The target was a LuxR family transcriptional regulator from a Nitrospirota bacterium.

Target sequence: MTARRPGKVKHTAHAADMKHARRVTPRLTPRERQVLSLVAHGYTSRQIGEKLGISPRTAETHRVNIGRRLGIRNVAQMVRYAIENKL

Starting antibody Fv, numbered sequentially along each chain: VH: QVQLQQSGPRLVRPSQTLSLTCAISGDSVNREYASWSWIRQSPSRGLEWLGRTFLVLEWFNDYAVSVKSRITVNPDTSRNQFTLQLNSVTPEDTALYYCARSVSRPGSYNIGLDYWGQGTLVTVSS VL: QSALTQPASVSGSPGQSITISCTGTSSNIGYSDLVSWYQQHPDKAPKVLLYEVSKRPSGVSSRFSGSKSGNTASLTISGLQAEDQADYHCSSQDSTDQLVFGGGTKLTVL

Folding the sequences together gives this model.
């Protein structure tokens, strides 16, 4: 029952957490995926608004919605998720 | 100076695809902080934004909910233009069609639609 | 049915000030400052007058000013001139990144 794939995340408890989140979390919208990618590149909500031509409030609302959909509460977790999903 | 020059047929039959082209001079379709929109105008609905294309990390589109299932807006960097394709048209798609640019920049998130094409009246009729 | 409500027409005499309203909801006009105004003369494309509620592009007269309170944006034209006779459109980018327009206002200069 040991490591099936070397170098991948292999924590039994972690796998359940990721599988649970994936099963109940709806997919991100195209805009939410774009915002998450920009967060992972280190952009602020203001900078994201400038790049997308939307208000910083709208950018922040997308970030909040991403967190709700993924069960994530802070920027560090969002960056980790983006990297793990190659965003 | 930026100019947007439209081209495409003025008469389209119902159920066909409406296709228009907007050629850009004085700017680049892939320029950072720019987006490229199609808007139409009719007596019954006034001005109606249809969609845009823009490049950030990759090419993205935003489409109006009312046409989302039928519309495609594509950039063409080699010809410095962008196109509208609207599938399955009906007489209700008869309108004056415009292309337009919107830009953003540090300190300003959207300066509105600052350059417009000359307009193309498209009639959808059998 | 336009997402933003404007009066169908307004009128004024040369030299007067007039105001055109644009009323939406907390999801568009009340949501952000991404509100623009356009002037359109007959048989011409619209021309942006104001963006982000009150900002004027280069070349737009200071006679055009804008404001917003709650869910209503306003365009004020001071020192009304004959060439101001045109259609005026408001727009807002809403909370779902849709660009929406008002129904337009025909300004007649008497």

All structures and effects on binding described here came from computation, not from experiment.

## Mutant 1: heavy Arg52Tyr

Heavy Arg52Tyr, in CDR-H2, was predicted to destabilize the complex severely. The arginine had hydrogen-bonded to the backbone of target Leu52, despite lying near the like charge of target Arg31. The mutant could not be placed reliably, but a rigid ring was probably a poor substitute for a long, flexible hydrogen-bond donor. The starting design remained the running best.

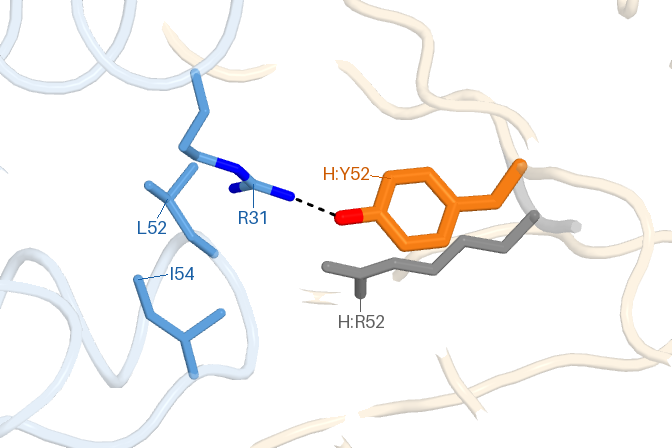
Heavy Arg52Tyr is shown with the old side chain in gray, the new one in orange, and target Arg31, Leu52 and Ile54 in blue. Each close-up shows one of several predicted models, with close polar atoms joined by dashes; the text goes by what most predictions agree on, which may be fewer bonds.

## Mutant 2: light Tyr31Glu

Predicted affinity decreased with light Tyr31Glu in CDR-L1, and the mutation was dropped. The tyrosine had rested against target Arg57 and Thr58 and hydrogen-bonded to target Thr61, while its backbone bonded to target Arg57. Glutamate might seem a natural partner for that arginine, but no trustworthy arrangement emerged. The ring's broad surface may have been worth more than a charge.

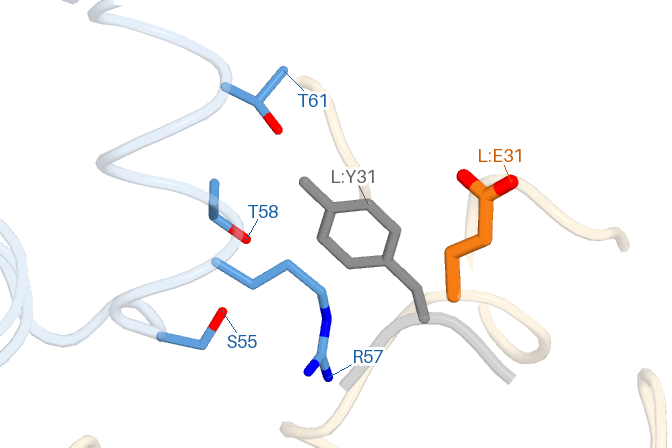
Light Tyr31Glu is shown with target Ser55, Arg57, Thr58 and Thr61.

## Mutant 3: light Gln93Ser

Light Gln93Ser, in CDR-L3, was expected to hurt badly and was not kept. The glutamine had formed a hydrogen bond to the backbone of target Gly53 and lain against target Ile54. Serine is also polar, but was presumably too short to do either, although the mutant's placement was too uncertain to confirm this.

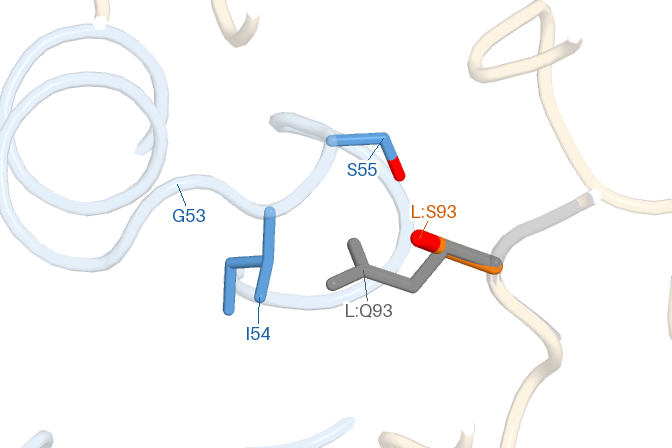
Light Gln93Ser is laid onto the earlier design's pose, with target Gly53, Ile54 and Ser55.

## Mutant 4: heavy Arg105Thr

Heavy Arg105Thr, in CDR-H3, left predicted affinity about the same. Arginine and threonine both only grazed target Glu50, so the positive charge had apparently gained little from its acidic neighbor. The running best did not change.

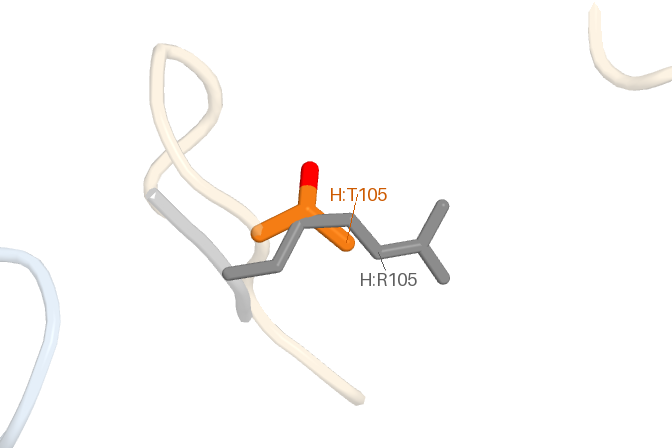
Heavy Arg105Thr is shown with no target residue close enough to draw.

## Mutant 5: heavy Arg105Gly

At the same position, heavy Arg105Gly was predicted to boost binding and became the running best. Glycine, like arginine, made only glancing contact with target Glu50, so the contacts did not explain the gain. Since threonine had also removed the charge without benefit, glycine's backbone freedom may have let the loop settle more comfortably.

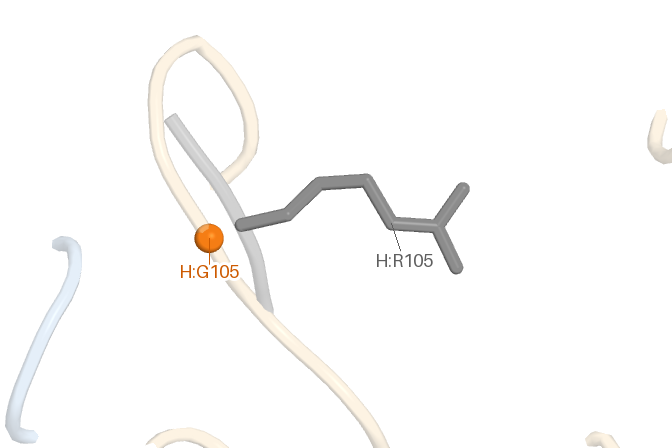
Heavy Arg105Gly is shown with no target residue within drawing range.

## Mutant 6: heavy Tyr33Lys

Heavy Tyr33Lys, in CDR-H1, was predicted to diminish binding sharply and was discarded. The tyrosine had lain across target Glu50 and Lys51, whereas the mutant found no dependable position. Lysine could in principle pair with the glutamate, but it offers no flat packing surface and may have been repelled by the target's own lysine.

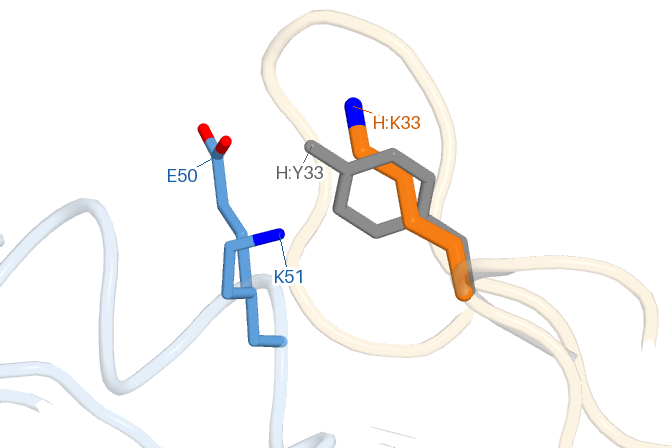
Heavy Tyr33Lys appears beside target Glu50 and Lys51.

## Mutant 7: heavy Glu32Tyr

Predicted affinity decreased steeply with heavy Glu32Tyr, also in CDR-H1, so the running best stood. The glutamate had formed a salt bridge with target Lys51, and the mutant's contacts could not be established. Tyrosine cannot form that bridge, but the lost charge need not have been the cause, since a bulky ring may simply have fitted poorly here.

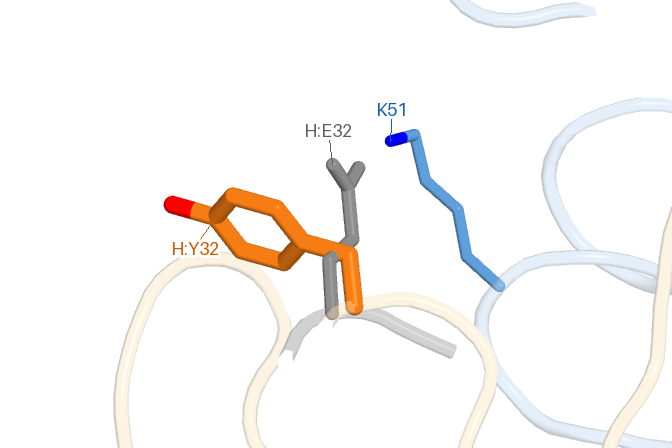
Heavy Glu32Tyr appears beside target Lys51.

## Mutant 8: heavy Val56Asp

In CDR-H2, heavy Val56Asp was predicted to destabilize the complex greatly and was rejected. The valine had nestled against target Leu38 and Lys51. No convincing structure emerged for the mutant, but the cost of stripping water from a carboxylate beside a leucine plausibly outweighed any attraction to the lysine.

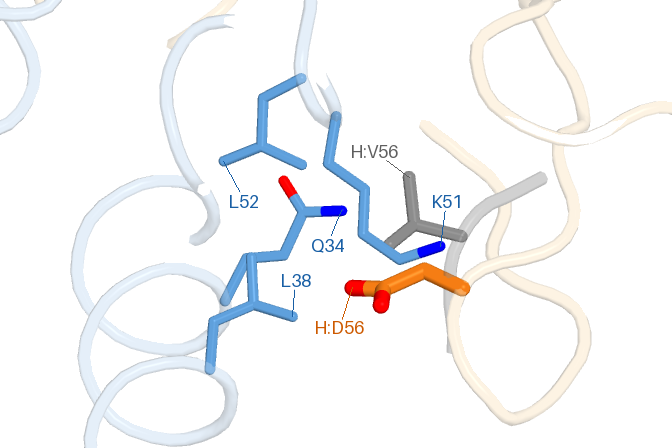
Heavy Val56Asp is shown with target Gln34, Leu38, Lys51 and Leu52.

## Mutant 9: heavy Ser35Phe

Heavy Ser35Phe, in CDR-H1, was predicted to stabilize the complex and joined heavy Arg105Gly in the running best. The serine had made no lasting contact with the target. Phenylalanine reached target Lys51, Leu52 and Gly53, where a helix gives way to a loop, and heavy Ser104 also settled against target Glu50. The ring probably filled space that the small serine had left open.

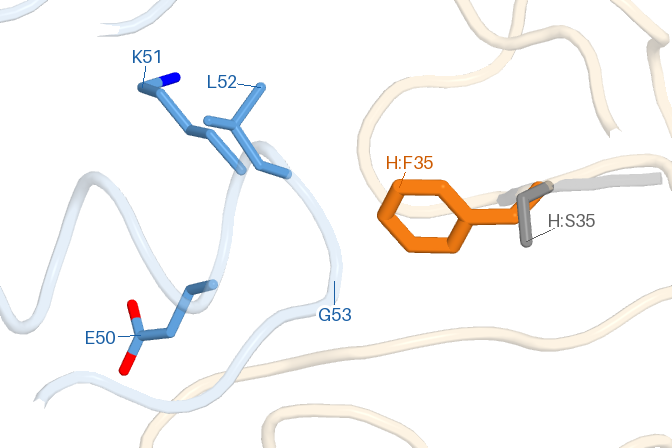
Heavy Ser35Phe is shown with target Glu50, Lys51, Leu52 and Gly53.

## Mutant 10: heavy Phe60Ile

Predicted affinity increased with heavy Phe60Ile in CDR-H2, which was added to the running best. Phenylalanine had touched target Gln34 and Leu52, while isoleucine kept only the glutamine contact. Elsewhere, heavy Arg52 gained a hydrogen bond to the backbone of target Gly53, and light Asp97 lost its bond to target His62. The smaller side chain may have given heavy Arg52 room to approach the target backbone more favorably.

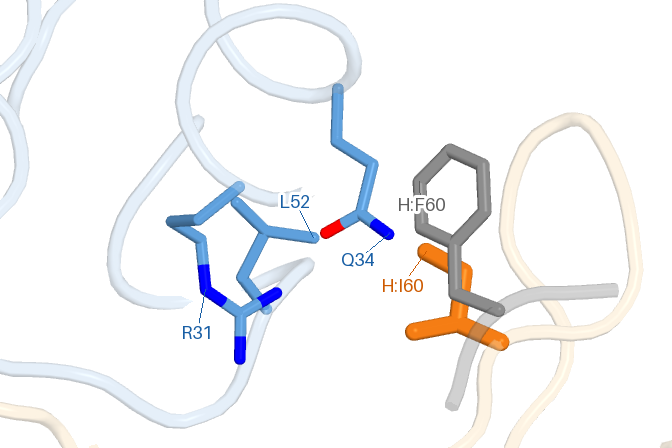
Heavy Phe60Ile appears with target Arg31, Gln34 and Leu52.

## Mutant 11: heavy Glu32Asp

Heavy Glu32Asp was expected neither to help nor to hurt, and was not carried forward. The shorter acid lost the salt bridge to target Lys51 and had no persistent contact. Heavy Arg52 came to rest on target Gly53, while heavy Ser104 stopped packing against target Glu50. The bridge thus looked dispensable in this design, suggesting that bulk had been the earlier problem with tyrosine.

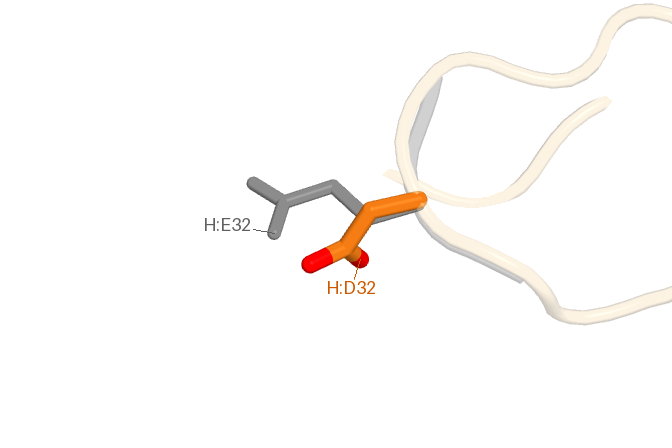
Heavy Glu32Asp is shown with the old binder laid onto the new pose and no target residue near enough to draw.

## Mutant 12: light Ser32Asn

Predicted binding held roughly steady with light Ser32Asn in CDR-L1, and serine was retained. Asparagine sat against target Ser55, which the serine had merely brushed, but neighboring light Tyr31 lost a hydrogen bond to target Thr58. The gain and the loss may have cancelled.

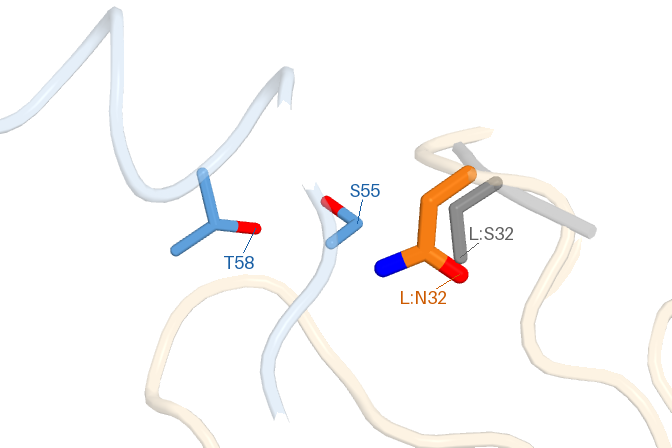
Light Ser32Asn appears beside target Ser55 and Thr58.

## Mutant 13: heavy Arg52Tyr

Tried again on the updated running best, heavy Arg52Tyr was predicted to diminish binding greatly and was set aside. Arginine had by now been hydrogen-bonding to the backbone of target Leu52 and Gly53, whereas tyrosine scarcely reached the leucine. Packing was also lost between heavy Phe35 and target Lys51, and between heavy Ser104 and target Glu50. Any relief from repulsion by target Arg31 seemed small beside these losses.

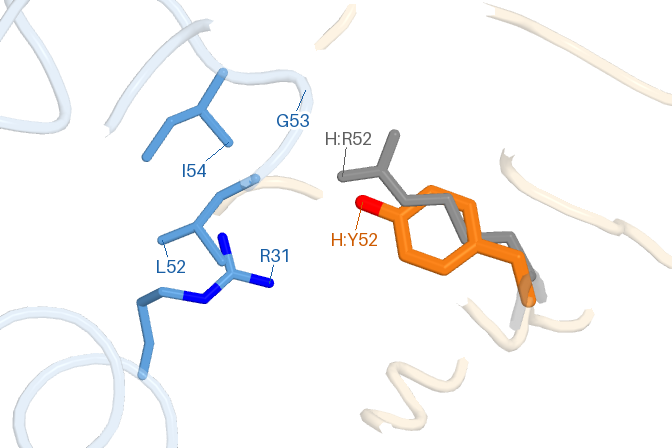
Heavy Arg52Tyr is shown with target Arg31, Leu52, Gly53 and Ile54.

## Mutant 14: heavy Glu58Gln

Heavy Glu58Gln, in CDR-H2, made little difference to the predicted stability of the complex and was not adopted. Neither side chain engaged the target consistently, which may be why the charge mattered so little. Heavy Ser104 lost its packing against target Glu50, as did light Tyr31 against target Thr58, without evident cost.

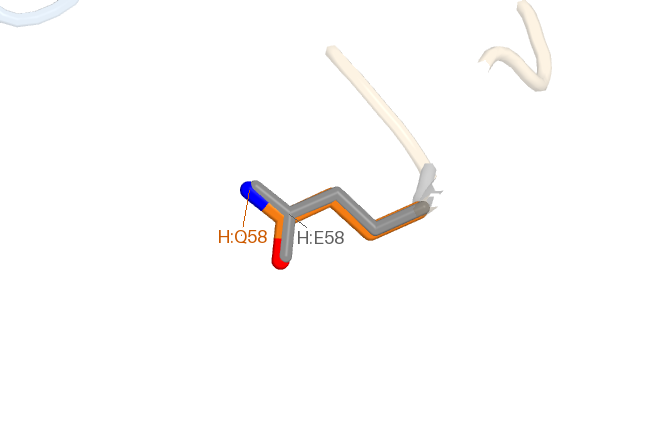
Heavy Glu58Gln is shown with no target residue close enough to include.

## Mutant 15: heavy Phe54Trp

Heavy Phe54Trp, in CDR-H2, was expected to hurt, so phenylalanine stayed. Tryptophan preserved the contact with target Leu52 and added a hydrogen bond to the backbone of target Lys51. However, heavy Phe35 lost its contact with that lysine, and heavy Arg52 lost its bonds to the backbone of target Leu52 and Gly53. The larger ring appeared to win its new bond by displacing more useful neighbors.

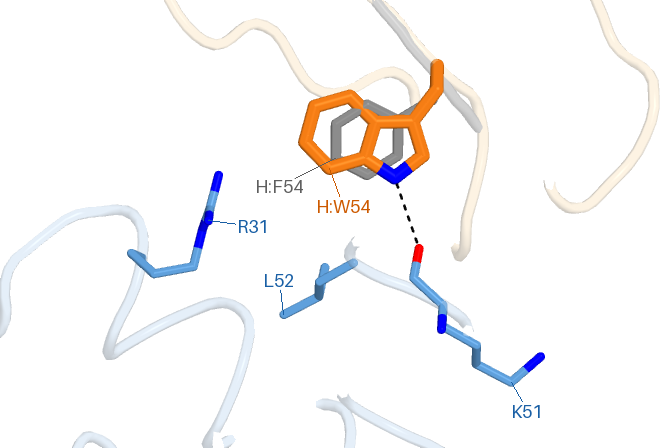
Heavy Phe54Trp appears with target Arg31, Lys51 and Leu52.

## Mutant 16: light Asp97Lys

The charge reversal light Asp97Lys, in CDR-L3, was predicted to destabilize the complex strongly and was dropped. Aspartate had formed a salt bridge with target Arg31 and leaned on target Ile54. The mutant's geometry remained uncertain, but lysine likely turned attraction into repulsion in a region where heavy Arg52 already added positive charge.

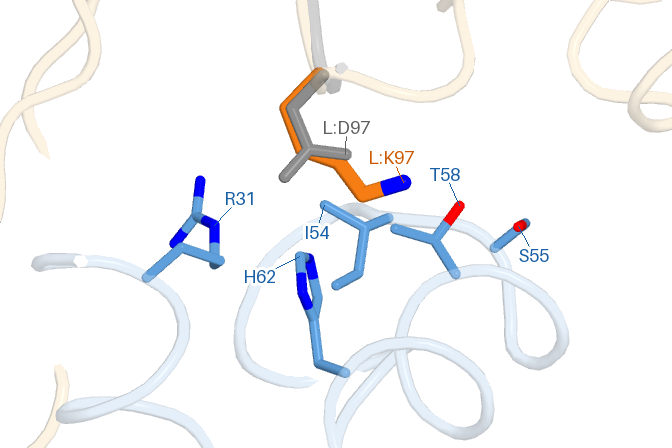
Light Asp97Lys is laid onto the earlier design's pose, with target Arg31, Ile54, Ser55, Thr58 and His62.

## Mutant 17: light Gly30Tyr

With light Gly30Tyr in CDR-L1, predicted affinity was essentially unchanged, and the running best stood. Glycine had just skimmed target Arg57, and tyrosine found no regular partner. Heavy Ile111 gained contact with target Gly53, and light Asp97 regained its hydrogen bond to target His62. Against that, light Tyr31 lost hydrogen bonds to target Arg57 and Thr58, and heavy Ser104 lost its packing against target Glu50. These shifts apparently balanced out.

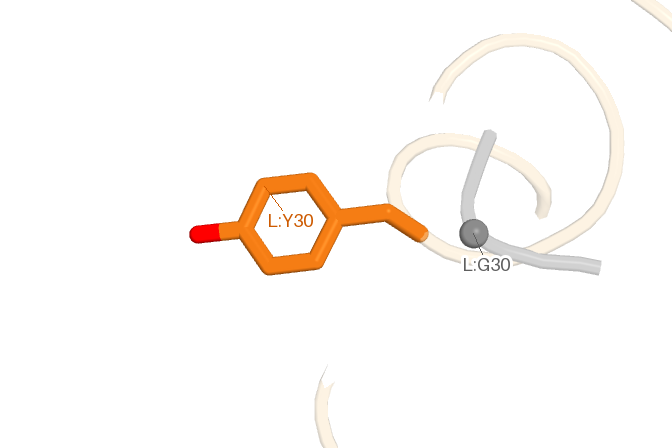
Light Gly30Tyr is shown with no target residue near enough to appear.

## Mutant 18: heavy Arg52Met

Heavy Arg52Met was predicted to diminish binding and was not kept. Methionine removed the like charge near target Arg31, but gave up the bonds to the backbone of target Leu52 and Gly53 and made no sustained contact. Its flexibility may explain why it cost less than tyrosine, though neither replaced arginine's hydrogen bonding.

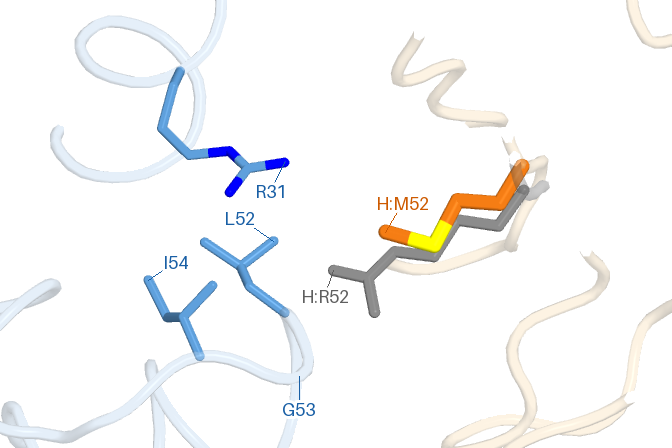
Heavy Arg52Met is shown with target Arg31, Leu52, Gly53 and Ile54.

## The final design

The overall best was mutant 10, carrying heavy Ser35Phe, Phe60Ile and Arg105Gly. Its predicted binding was far better than that of the starting design, although the modelled interface was only moderately certain.

Final sequence: VH: QVQLQQSGPRLVRPSQTLSLTCAISGDSVNREYAFWSWIRQSPSRGLEWLGRTFLVLEWINDYAVSVKSRITVNPDTSRNQFTLQLNSVTPEDTALYYCARSVSGPGSYNIGLDYWGQGTLVTVSS VL: QSALTQPASVSGSPGQSITISCTGTSSNIGYSDLVSWYQQHPDKAPKVLLYEVSKRPSGVSSRFSGSKSGNTASLTISGLQAEDQADYHCSSQDSTDQLVFGGGTKLTVL

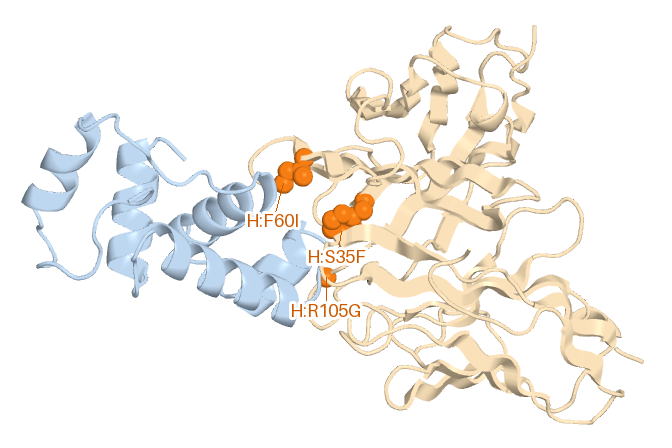
The whole final complex is shown with the target in pale blue, the binder in pale orange, and the side chains that differ from the start as orange spheres.

## What this target wanted

The predictions favored a binder that gripped the helix end and loop from target Glu50 to Ile54. Long hydrogen-bond donors, heavy Arg52 and light Gln93, suited the exposed backbone there. Around them, the preferred side chains were aromatic at heavy Tyr33, Phe35 and Phe54, and aliphatic at heavy Val56 and Ile60. The light chain did best with an acid, Asp97, facing target Arg31, and a ring, Tyr31, against target Arg57 and Thr58. Glycine was favored at heavy position 105 despite minimal contact. Heavy Leu57, Asp62, Ser104, Gly107 and Tyr109 and light Leu34 also lined the interface, but were never varied.

The predictions argued against replacing or shortening the donors that reached the target backbone, putting charges in place of packing residues, and pointing a lysine at target Arg31. Added bulk was expected to help at heavy position 35, where there seemed to be room, but tyrosine at heavy position 32 and tryptophan at heavy position 54 were best avoided.